# An antibody Fv against a Thiorhodovibrio URI-domain protein

The target is a putative endonuclease from Thiorhodovibrio containing a URI domain, and the sequence here may be just one domain of it. The site combines a helical stretch with neighbouring strands and loops.

Target sequence: MSEGWYVYIAECTDNSYFAGVTQNITDVREGSDYLRHRTVKSVPWCRLVESKSAAILIQTHIRALRRELKEYVIYSELECDRVLNLSKKSA

Starting Fv: VH: EVQLVESGGGLVQPGGSLRLSCAASGLTLSSNHMRWVRQAPGKGLEWVSLITTSGSTFYADSVKGRFIISRHNSKNILYLQMNSLRAEDTAVYFCARHESGVGLDVWGQGTAVTVSA VL: DIQLTQSPSFLSASVGDRVTITCRASQGIRNNLAWYQQKPGRAPKLLIYAASTLQSGVPSRFSGSGSGTVFTLTISSLQPEDFATYYCQQLFNPPHTFGQGTKLEIK

This is the structural model for those sequences.
């Protein structure tokens, strides 16, 4: 049982990226209707955050990024930290 | 049959430069995330660099600013340009495919680089 | 950076033994762990990914388990060709670090 909110980036077999929010990281591939038109290859990035609203804020930001910038979130520690701090700076 | 073959290793003096090549067959480099990983004599594995399918590049802190990963799509060759070489860069260098969510599922056999005065 | 600590660093065993190697992560990495085998003078070979999924072509005597921070690689009945160095790698948060390795030798 998951006790928190996760924000994640899925990589699909067509090489696209999708940002989502879940309480259950084990179900991200199976239970999502918004992923059924694409086959999820992997979830290369997934982070636990303080609240649902924090997760949605971060998801919304990541969804607005160009594909290459989503890769920086996945593969750069600095950019990951910047994105995770978005929910902490809004106060 | 997927194959990665590294070349271009050798002996070089500190401060010198060397370019490694990784020729791919059975896979298209521009459709795959690709990495360089190195292994110093008697030591463990150390990641060096990554180039993604969109051409984004990433580097270990120890080589940032000195090494450049690139690829030539029509030749299907991955490169590692190594500048300002140091003794601690002495290692066998492997190219590998980074399969997202899996790991490094295809490896070359490596090319040896020795940095010595 | 996420540190991976393998134990033991060195293991001596006999053919037919059951062998377990542990990889501990300095923070939770979900199931984002891969195991590699490397024989002297050879490239590493992927054995297991996503903590427990066996790579195609890898013998079924290899298995992986764990999630979060503690992961194990098990060889159920050691064969002569299994004497090698084994590495774990985390693929959760960059940099995607490797463990220091476990050298498995014949007794």
């Amino acid at each position: 049982m998951s006790e928190g909110w996760y924000v994640y980036i899925a990589e699909c077999t067509d090489n696209s990226y999708f940002a989502g929010v879940t309480q259950n990281i084990t179900d991200v591939r199976e239970g999502s209707d918004y992923l059924r038109h694409r086959t999820v290859k992997s979830v290369p990035w997934c982070r636990l955050v303080e609240s649902k609203s924090a997760a949605i804020l971060i998801q919304t930001h990541i969804r607005a990024l160009r594909r290459e910038l989503k890769e920086y979130v996945i593969y750069s520690e600095l950019e990951c930290d910047r994105v995770l701090n978005l929910s902490k700076k809004s106060a | 049959e997927v194959q990665l073959v590294e070349s271009g290793g050798g002996l070089v003096q500190p401060g010198g430069s060397l370019r490694l090549s990784c020729a791919a067959s059975g896979l298209t480099l521009s459709s795959n995330h690709m990495r360089w990983v190195r292994q110093a004599p008697g030591k463990g594995l150390e990641w060096v660099s990554l180039i993604t399918t969109s051409g984004s590049t990433f580097y270990a802190d120890s080589v940032k600013g000195r090494f450049i990963i690139s690829r030539h799509n029509s030749k299907n060759i991955l490169y590692l340009q190594m500048n300002s070489l140091r003794a601690e860069d002495t290692a066998v260098y492997f190219c590998a495919r980074h399969e997202s969510g899996v790991g490094l599922d295809v490896w070359g056999q490596g090319t040896a680089v020795t940095v010595s005065a | 950076d996420i540190q991976l600590t393998q134990s033991p660093s060195f293991l001596s065993a006999s053919v037919g033994d059951r062998v377990t190697i542990t990889c501990r992560a300095s923070q939770g990495i979900r199931n984002n762990l891969a195991w590699y085998q490397q024989k002297p003078g050879r490239a590493p070979k992927l054995l297991i990914y996503a903590a427990s999924t066996l790579q195609s072509g890898v013998p079924s005597r290899f298995s992986g388990s764990g999630s979060g921070t503690v992961f194990t690689l098990t060889i159920s009945s050691l064969q002569p060709e299994d004497f090698a160095t084994y590495y774990c790698q985390q693929l959760f948060n960059p940099p995607h670090t490797f463990g220091q390795g476990t050298k498995l030798e014949i007794k």

All structures and binding effects described here are computed, and none has been measured. Numbering is sequential along each chain and follows no antibody scheme.

At the start, heavy-chain CDR-H2 faces R67, E71 and Y75 on the target's helical stretch, while CDR-H1 and CDR-H3 reach target E11. Light-chain CDR-L3 spans target R47 and Y75. Each design is made from, and compared with, the best one so far, which we call the reference.

## CDR-L3 and the surroundings of target Y75

With light-chain N93R/P94S, predicted binding goes up. Light-chain N93 hydrogen-bonds to target R47 and rests against it, whereas the longer arginine lies along target E77 and forms salt bridges with E77 and D81. The new serine keeps the proline's contact with target Y75 and adds hydrogen bonds to the backbone of target I74 and Y75. Both mutations make chemical sense, but they arrive together, so we cannot divide the credit. This design becomes the reference.

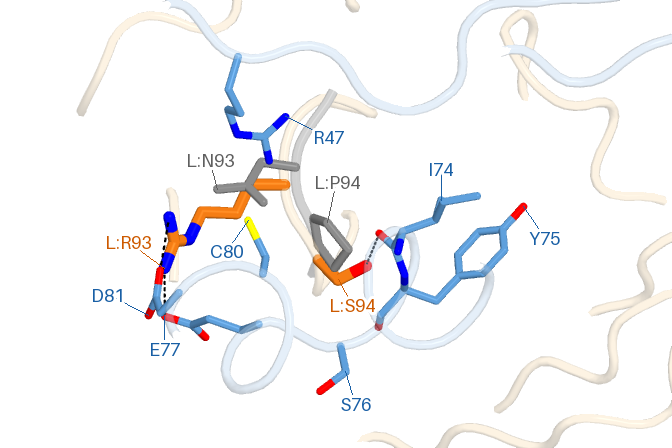
Light-chain N93R/P94S, with old side chains in gray, new ones in orange, and target residues including R47, I74, Y75, E77 and D81 in blue. Only one of the repeated predictions is pictured each time, with dashes for its possible hydrogen bonds; the text counts only contacts that most of the models share.

The heavy-chain R35Q variant is predicted to lose much of its affinity. The arginine only grazes target Y75, yet with glutamine the Fv cannot be placed reliably on the target. So slight a contact does not explain the loss, though the arginine may help support the surrounding loops. The reference stands.

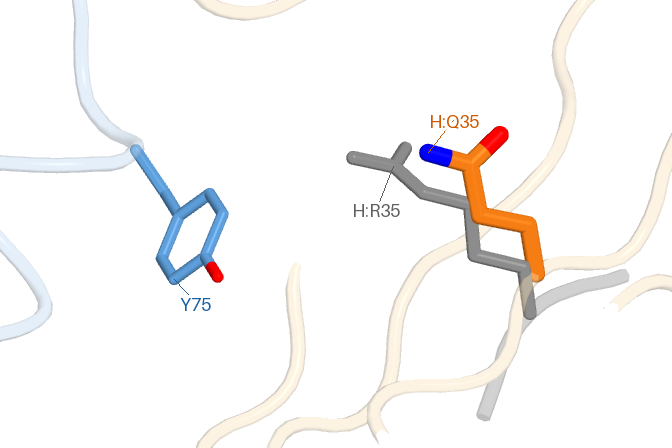
Heavy-chain R35Q beside target Y75.

For light-chain S94L, the computed strength of binding shrinks sharply, and no convincing complex emerges. Leucine has no hydroxyl to offer the backbone of target I74 and Y75, and its branched side chain probably needs more room than either serine or the original proline. Serine stays.

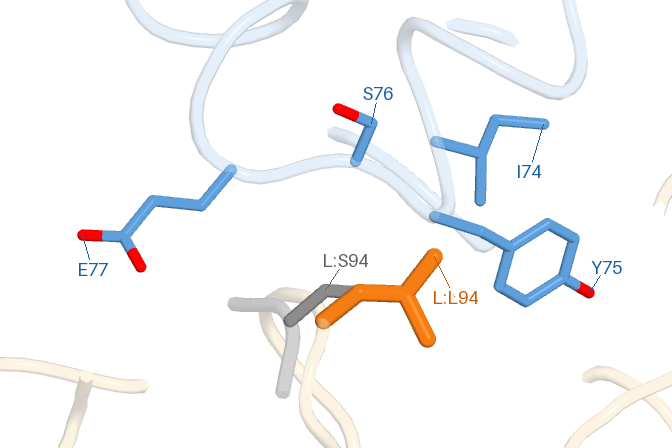
Light-chain S94L laid onto the reference pose, with target I74, Y75, S76 and E77.

## The heavy chain along target E11, R67, E71 and Y75

Under heavy-chain S54W, modelled binding is severely impaired. In the reference, heavy-chain S54 joins T52 and S56 in a cluster of hydroxyls that hydrogen-bond to target E71. Tryptophan removes one of them and brings a large ring into a compact turn, which may be why the variant has no dependable binding pose. The mutation is dropped.

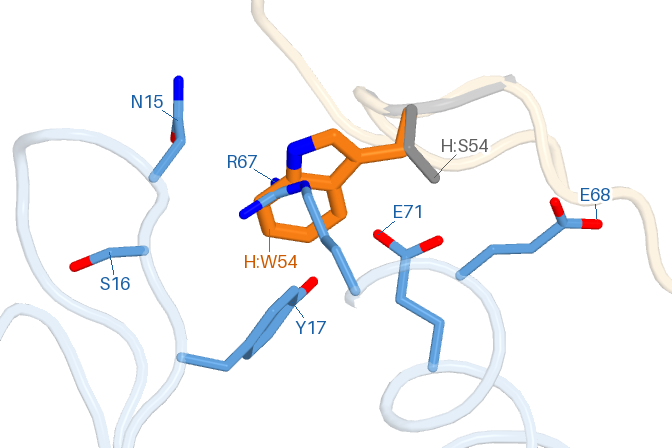
Heavy-chain S54W laid onto the reference pose, near target Y17, R67, E68 and E71.

Heavy-chain H33D sends predicted binding far down. The histidine hydrogen-bonds to target E11, so aspartate would set one carboxylate opposite another. Repulsion in place of a hydrogen bond is the natural reading, although the variant's placement is too uncertain to show it. We keep the histidine.

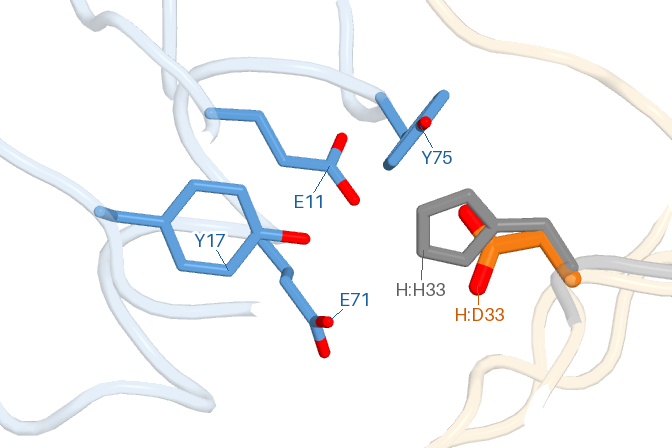
Heavy-chain H33D superposed on the reference pose, with target E11, Y17, E71 and Y75.

The heavy-chain T53I/S100Y variant is expected to lose a great deal of affinity. Heavy-chain T53 hydrogen-bonds to target R67, and heavy-chain S100 to target E11. Isoleucine has no hydroxyl, and tyrosine carries its own much farther from the backbone than serine does. Either change could account for the lack of a well-defined complex, and neither is carried forward.

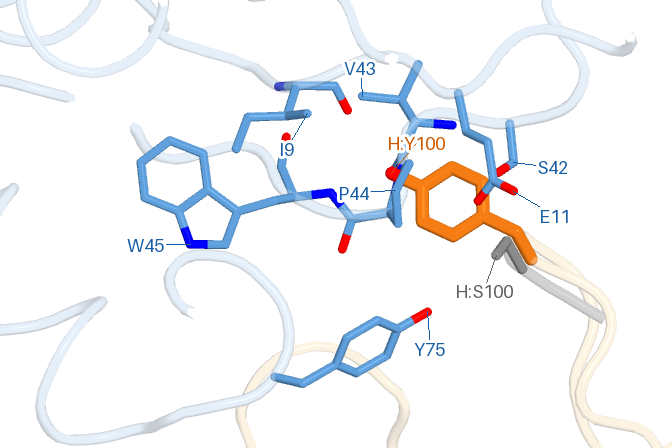
Heavy-chain S100Y laid onto the reference pose, near target E11, S42, V43 and P44.

For heavy-chain S54R, predicted binding strength falls steeply. An arginine might seem a good partner for target E71, which the serine hydrogen-bonds to, but no trustworthy pose results. Nearby target R67 could repel it. Since tryptophan fares badly too, the simpler inference is that this position needs a small side chain, and the serine remains.

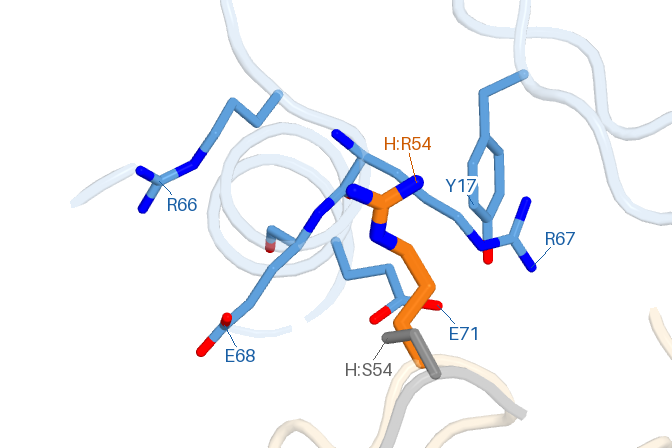
Heavy-chain S54R superposed on the reference pose, with target R66, R67, E68 and E71.

Computed binding under heavy-chain T53S is greatly impaired. Serine could in principle keep the threonine's hydrogen bond to target R67, yet the Fv no longer has a clear docking position. That contact alone does not explain the result. Taken with the earlier isoleucine, which was never tried alone, it suggests that both threonine's hydroxyl and its branched shape may matter. The reference is unchanged.

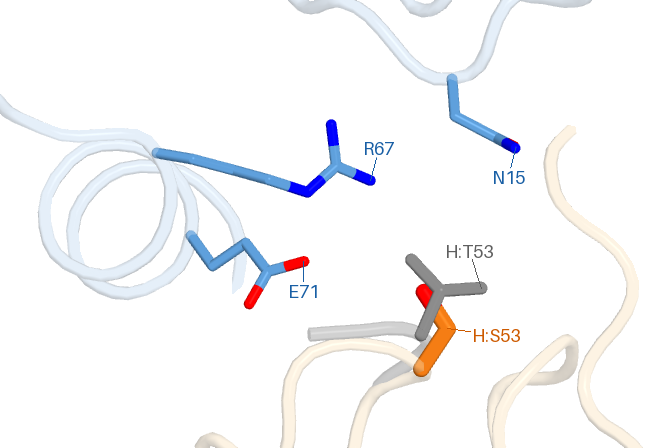
Heavy-chain T53S with target N15, R67 and E71.

With heavy-chain L50R, predicted binding is far below the reference. Leucine gives the ring of target Y75 a nonpolar surface to lie on, and the arginine variant yields no reliable complex. A longer, charged side chain is probably hard to bury here, so leucine is retained.

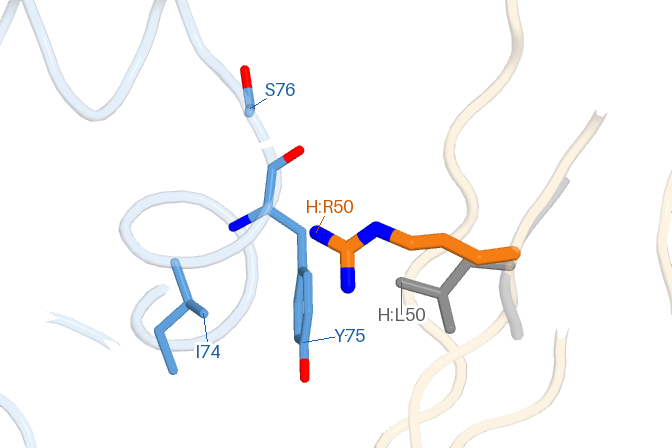
Heavy-chain L50R laid onto the reference pose, beside target I74, Y75 and S76.

## The light chain from target Y75 to V43

The light-chain H96I variant is predicted to lose affinity. The histidine sits against target Y75, whereas isoleucine makes no lasting contact with the target and the Fv adopts a different pose. Hydrophobicity alone seems insufficient beside this tyrosine, and the flat, polar imidazole may simply fit better. Histidine stays.

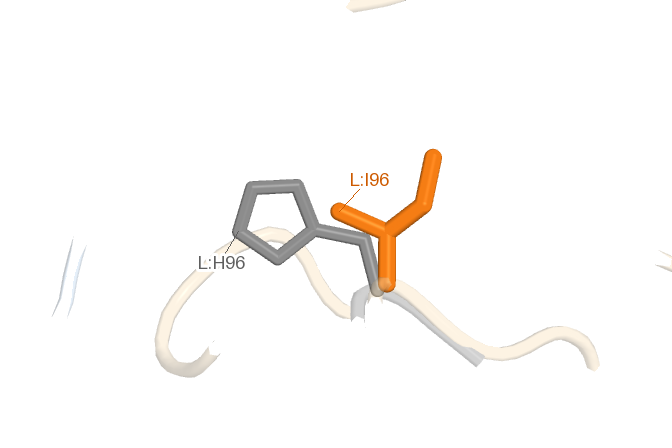
Light-chain H96I, with the reference Fv laid onto the new pose and no target residue near enough to draw.

For light-chain F92Y, the modelled strength of binding grows. Both rings lie against target R47, and the backbone hydrogen bond to that residue persists. The differences appear in CDR-H3, where heavy-chain H98 now meets target Y75, heavy-chain S100 meets target P44, and heavy-chain E99 recovers the salt bridge to target K41 that it has in the starting design. The added hydroxyl has no evident target partner, so the benefit may come indirectly, through a subtle change in how the Fv sits. This design is the new reference.

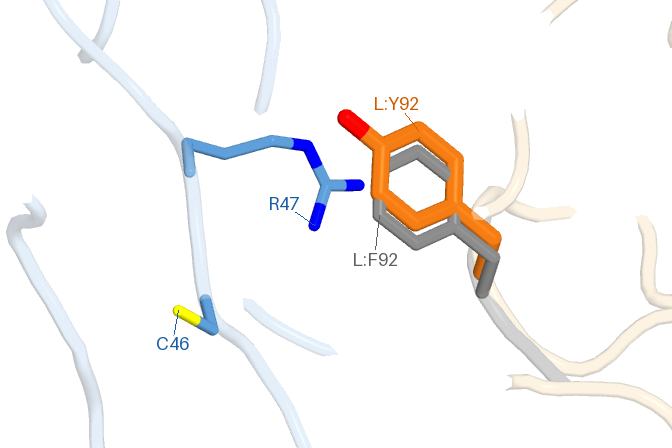
Light-chain F92Y beside target C46 and R47.

Under light-chain N32K, predicted binding improves. The asparagine in CDR-L1 has no consistent contact with the target, while lysine hydrogen-bonds to the backbone of target V43. Its extra length probably lets the amino group reach a carbonyl that asparagine cannot. The mutation joins light-chain F92Y, N93R and P94S in the reference.

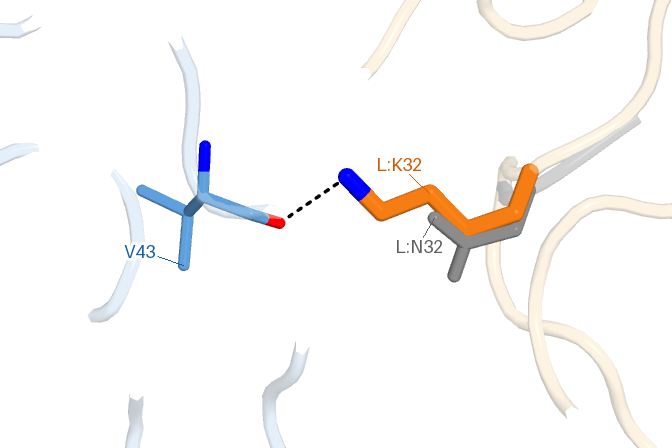
Light-chain N32K with target V43.

## CDR-H2 and the two CDR3 loops

Heavy-chain F58V/E99W takes computed binding a long way down. Heavy-chain F58 spreads across target E71, Y72 and Y75, an area valine is too small to cover. Heavy-chain E99 by now only brushes target K41, but tryptophan there removes a charge and adds considerable bulk. Lost aromatic packing is a plausible cause, though with two mutations and no credible pose we cannot assign it. Both are discarded.

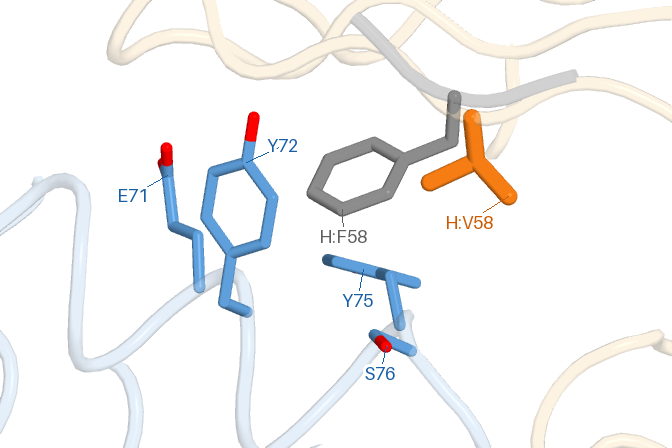
Heavy-chain F58V laid onto the reference pose, with target E71, Y72, Y75 and S76.

The heavy-chain L50W/G101Q variant is expected to have far less affinity. Tryptophan may crowd target Y75 where leucine fits against it, and excess size would also be consistent with the arginine result at this position. Heavy-chain G101 makes only a glancing contact with target S42, but replacing a glycine can restrict a loop's shape. The complex is too uncertain to separate these effects, and the reference holds.

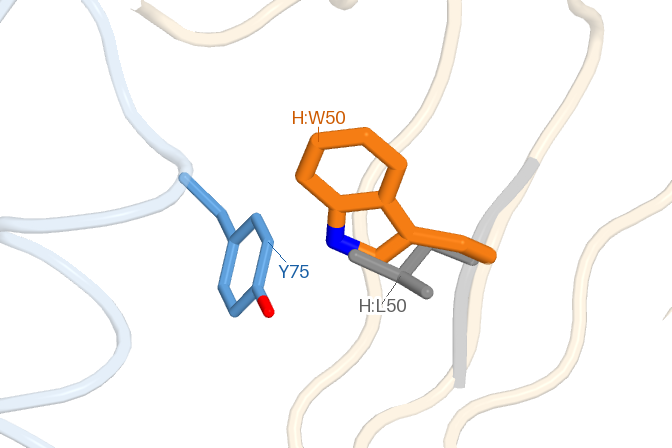
Heavy-chain L50W superposed on the reference pose, beside target Y75.

For light-chain R93S, the predicted strength of binding drops markedly. Serine has no stable target contact, so the salt bridges to target E77 and D81 disappear. The Fv also shifts, costing heavy-chain S54 its contact with target R67 and heavy-chain S100 a hydrogen bond to target S42. This single mutation shows that the arginine matters in the current reference. Its pairing with the two acids apparently outweighs its closeness to the positive target R47, and it is kept.

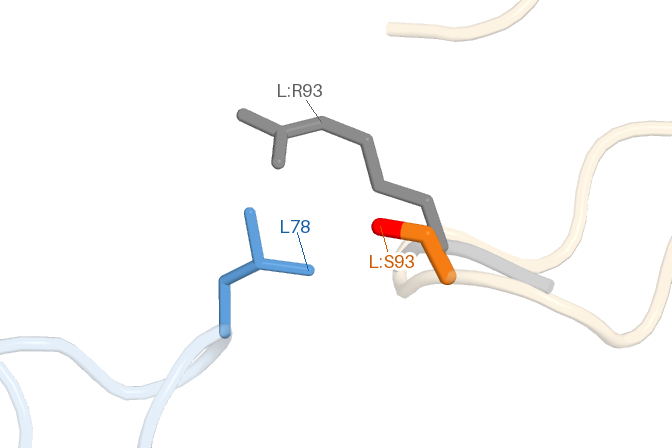
Light-chain R93S near target L78, with the reference Fv laid onto the new pose.

Modelled binding under heavy-chain S100G with light-chain L91R is impaired. The serine hydrogen-bonds to target E11 and S42 and rests on target P44, whereas glycine merely skims target K41 and S42. The leucine has only a marginal contact with target P44, and the arginine finds no steady partner. Target Y75 also loses its hydrogen bond with heavy-chain H98 and its packing against light-chain H96. The missing hydroxyl is an obvious suspect, but the new charge could disturb the neighbouring loops too. Neither mutation is adopted.

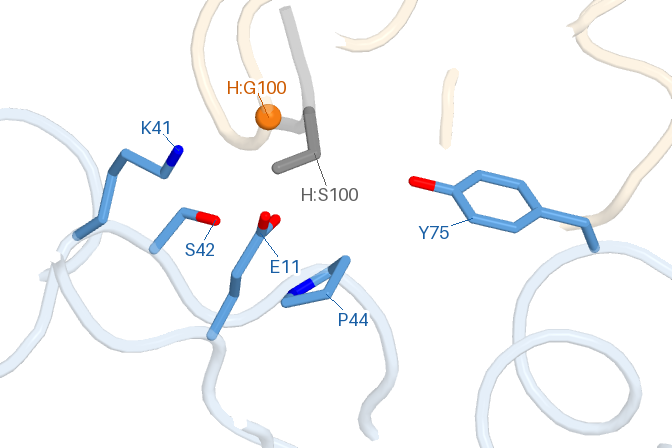
Heavy-chain S100G with target E11, K41, S42, P44 and Y75.

## The interface as a whole

The best design carries light-chain N32K/F92Y/N93R/P94S and an unchanged heavy chain. It is predicted to bind far better than the starting Fv, with moderate confidence in the modelled interface.

Final Fv: VH: EVQLVESGGGLVQPGGSLRLSCAASGLTLSSNHMRWVRQAPGKGLEWVSLITTSGSTFYADSVKGRFIISRHNSKNILYLQMNSLRAEDTAVYFCARHESGVGLDVWGQGTAVTVSA VL: DIQLTQSPSFLSASVGDRVTITCRASQGIRNKLAWYQQKPGRAPKLLIYAASTLQSGVPSRFSGSGSGTVFTLTISSLQPEDFATYYCQQLYRSPHTFGQGTKLEIK

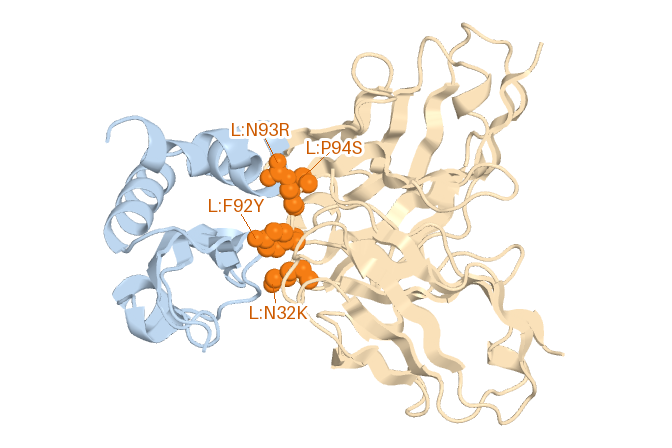
The whole final complex, with the target in pale blue, the Fv in pale orange and the side chains that differ from the start as orange spheres.

The predictions favor a binder that closely surrounds target Y75, here with heavy-chain L50, T52, F58 and H98 and light-chain S94 and H96. That means a medium-sized nonpolar side chain at heavy-chain 50, histidine over isoleucine at light-chain 96, and a small hydrogen-bond donor at light-chain 94. They also favor compact polar groups nearby: the hydroxyls of heavy-chain T52, S54 and S56 around target E71, heavy-chain T53 at target R67, and heavy-chain H33 and S100 at target E11.

On the light chain, they favor long basic side chains where a partner lies within reach, namely R93 for target E77 and D81 and K32 for the backbone of target V43, along with light-chain Y92 against target R47. They argue against large or positively charged replacements at heavy-chain 50 and 54, leucine at light-chain 94, and an acid facing target E11. Heavy-chain R35 and T53 are also best left alone, since even mild-looking mutations there carry a large predicted cost.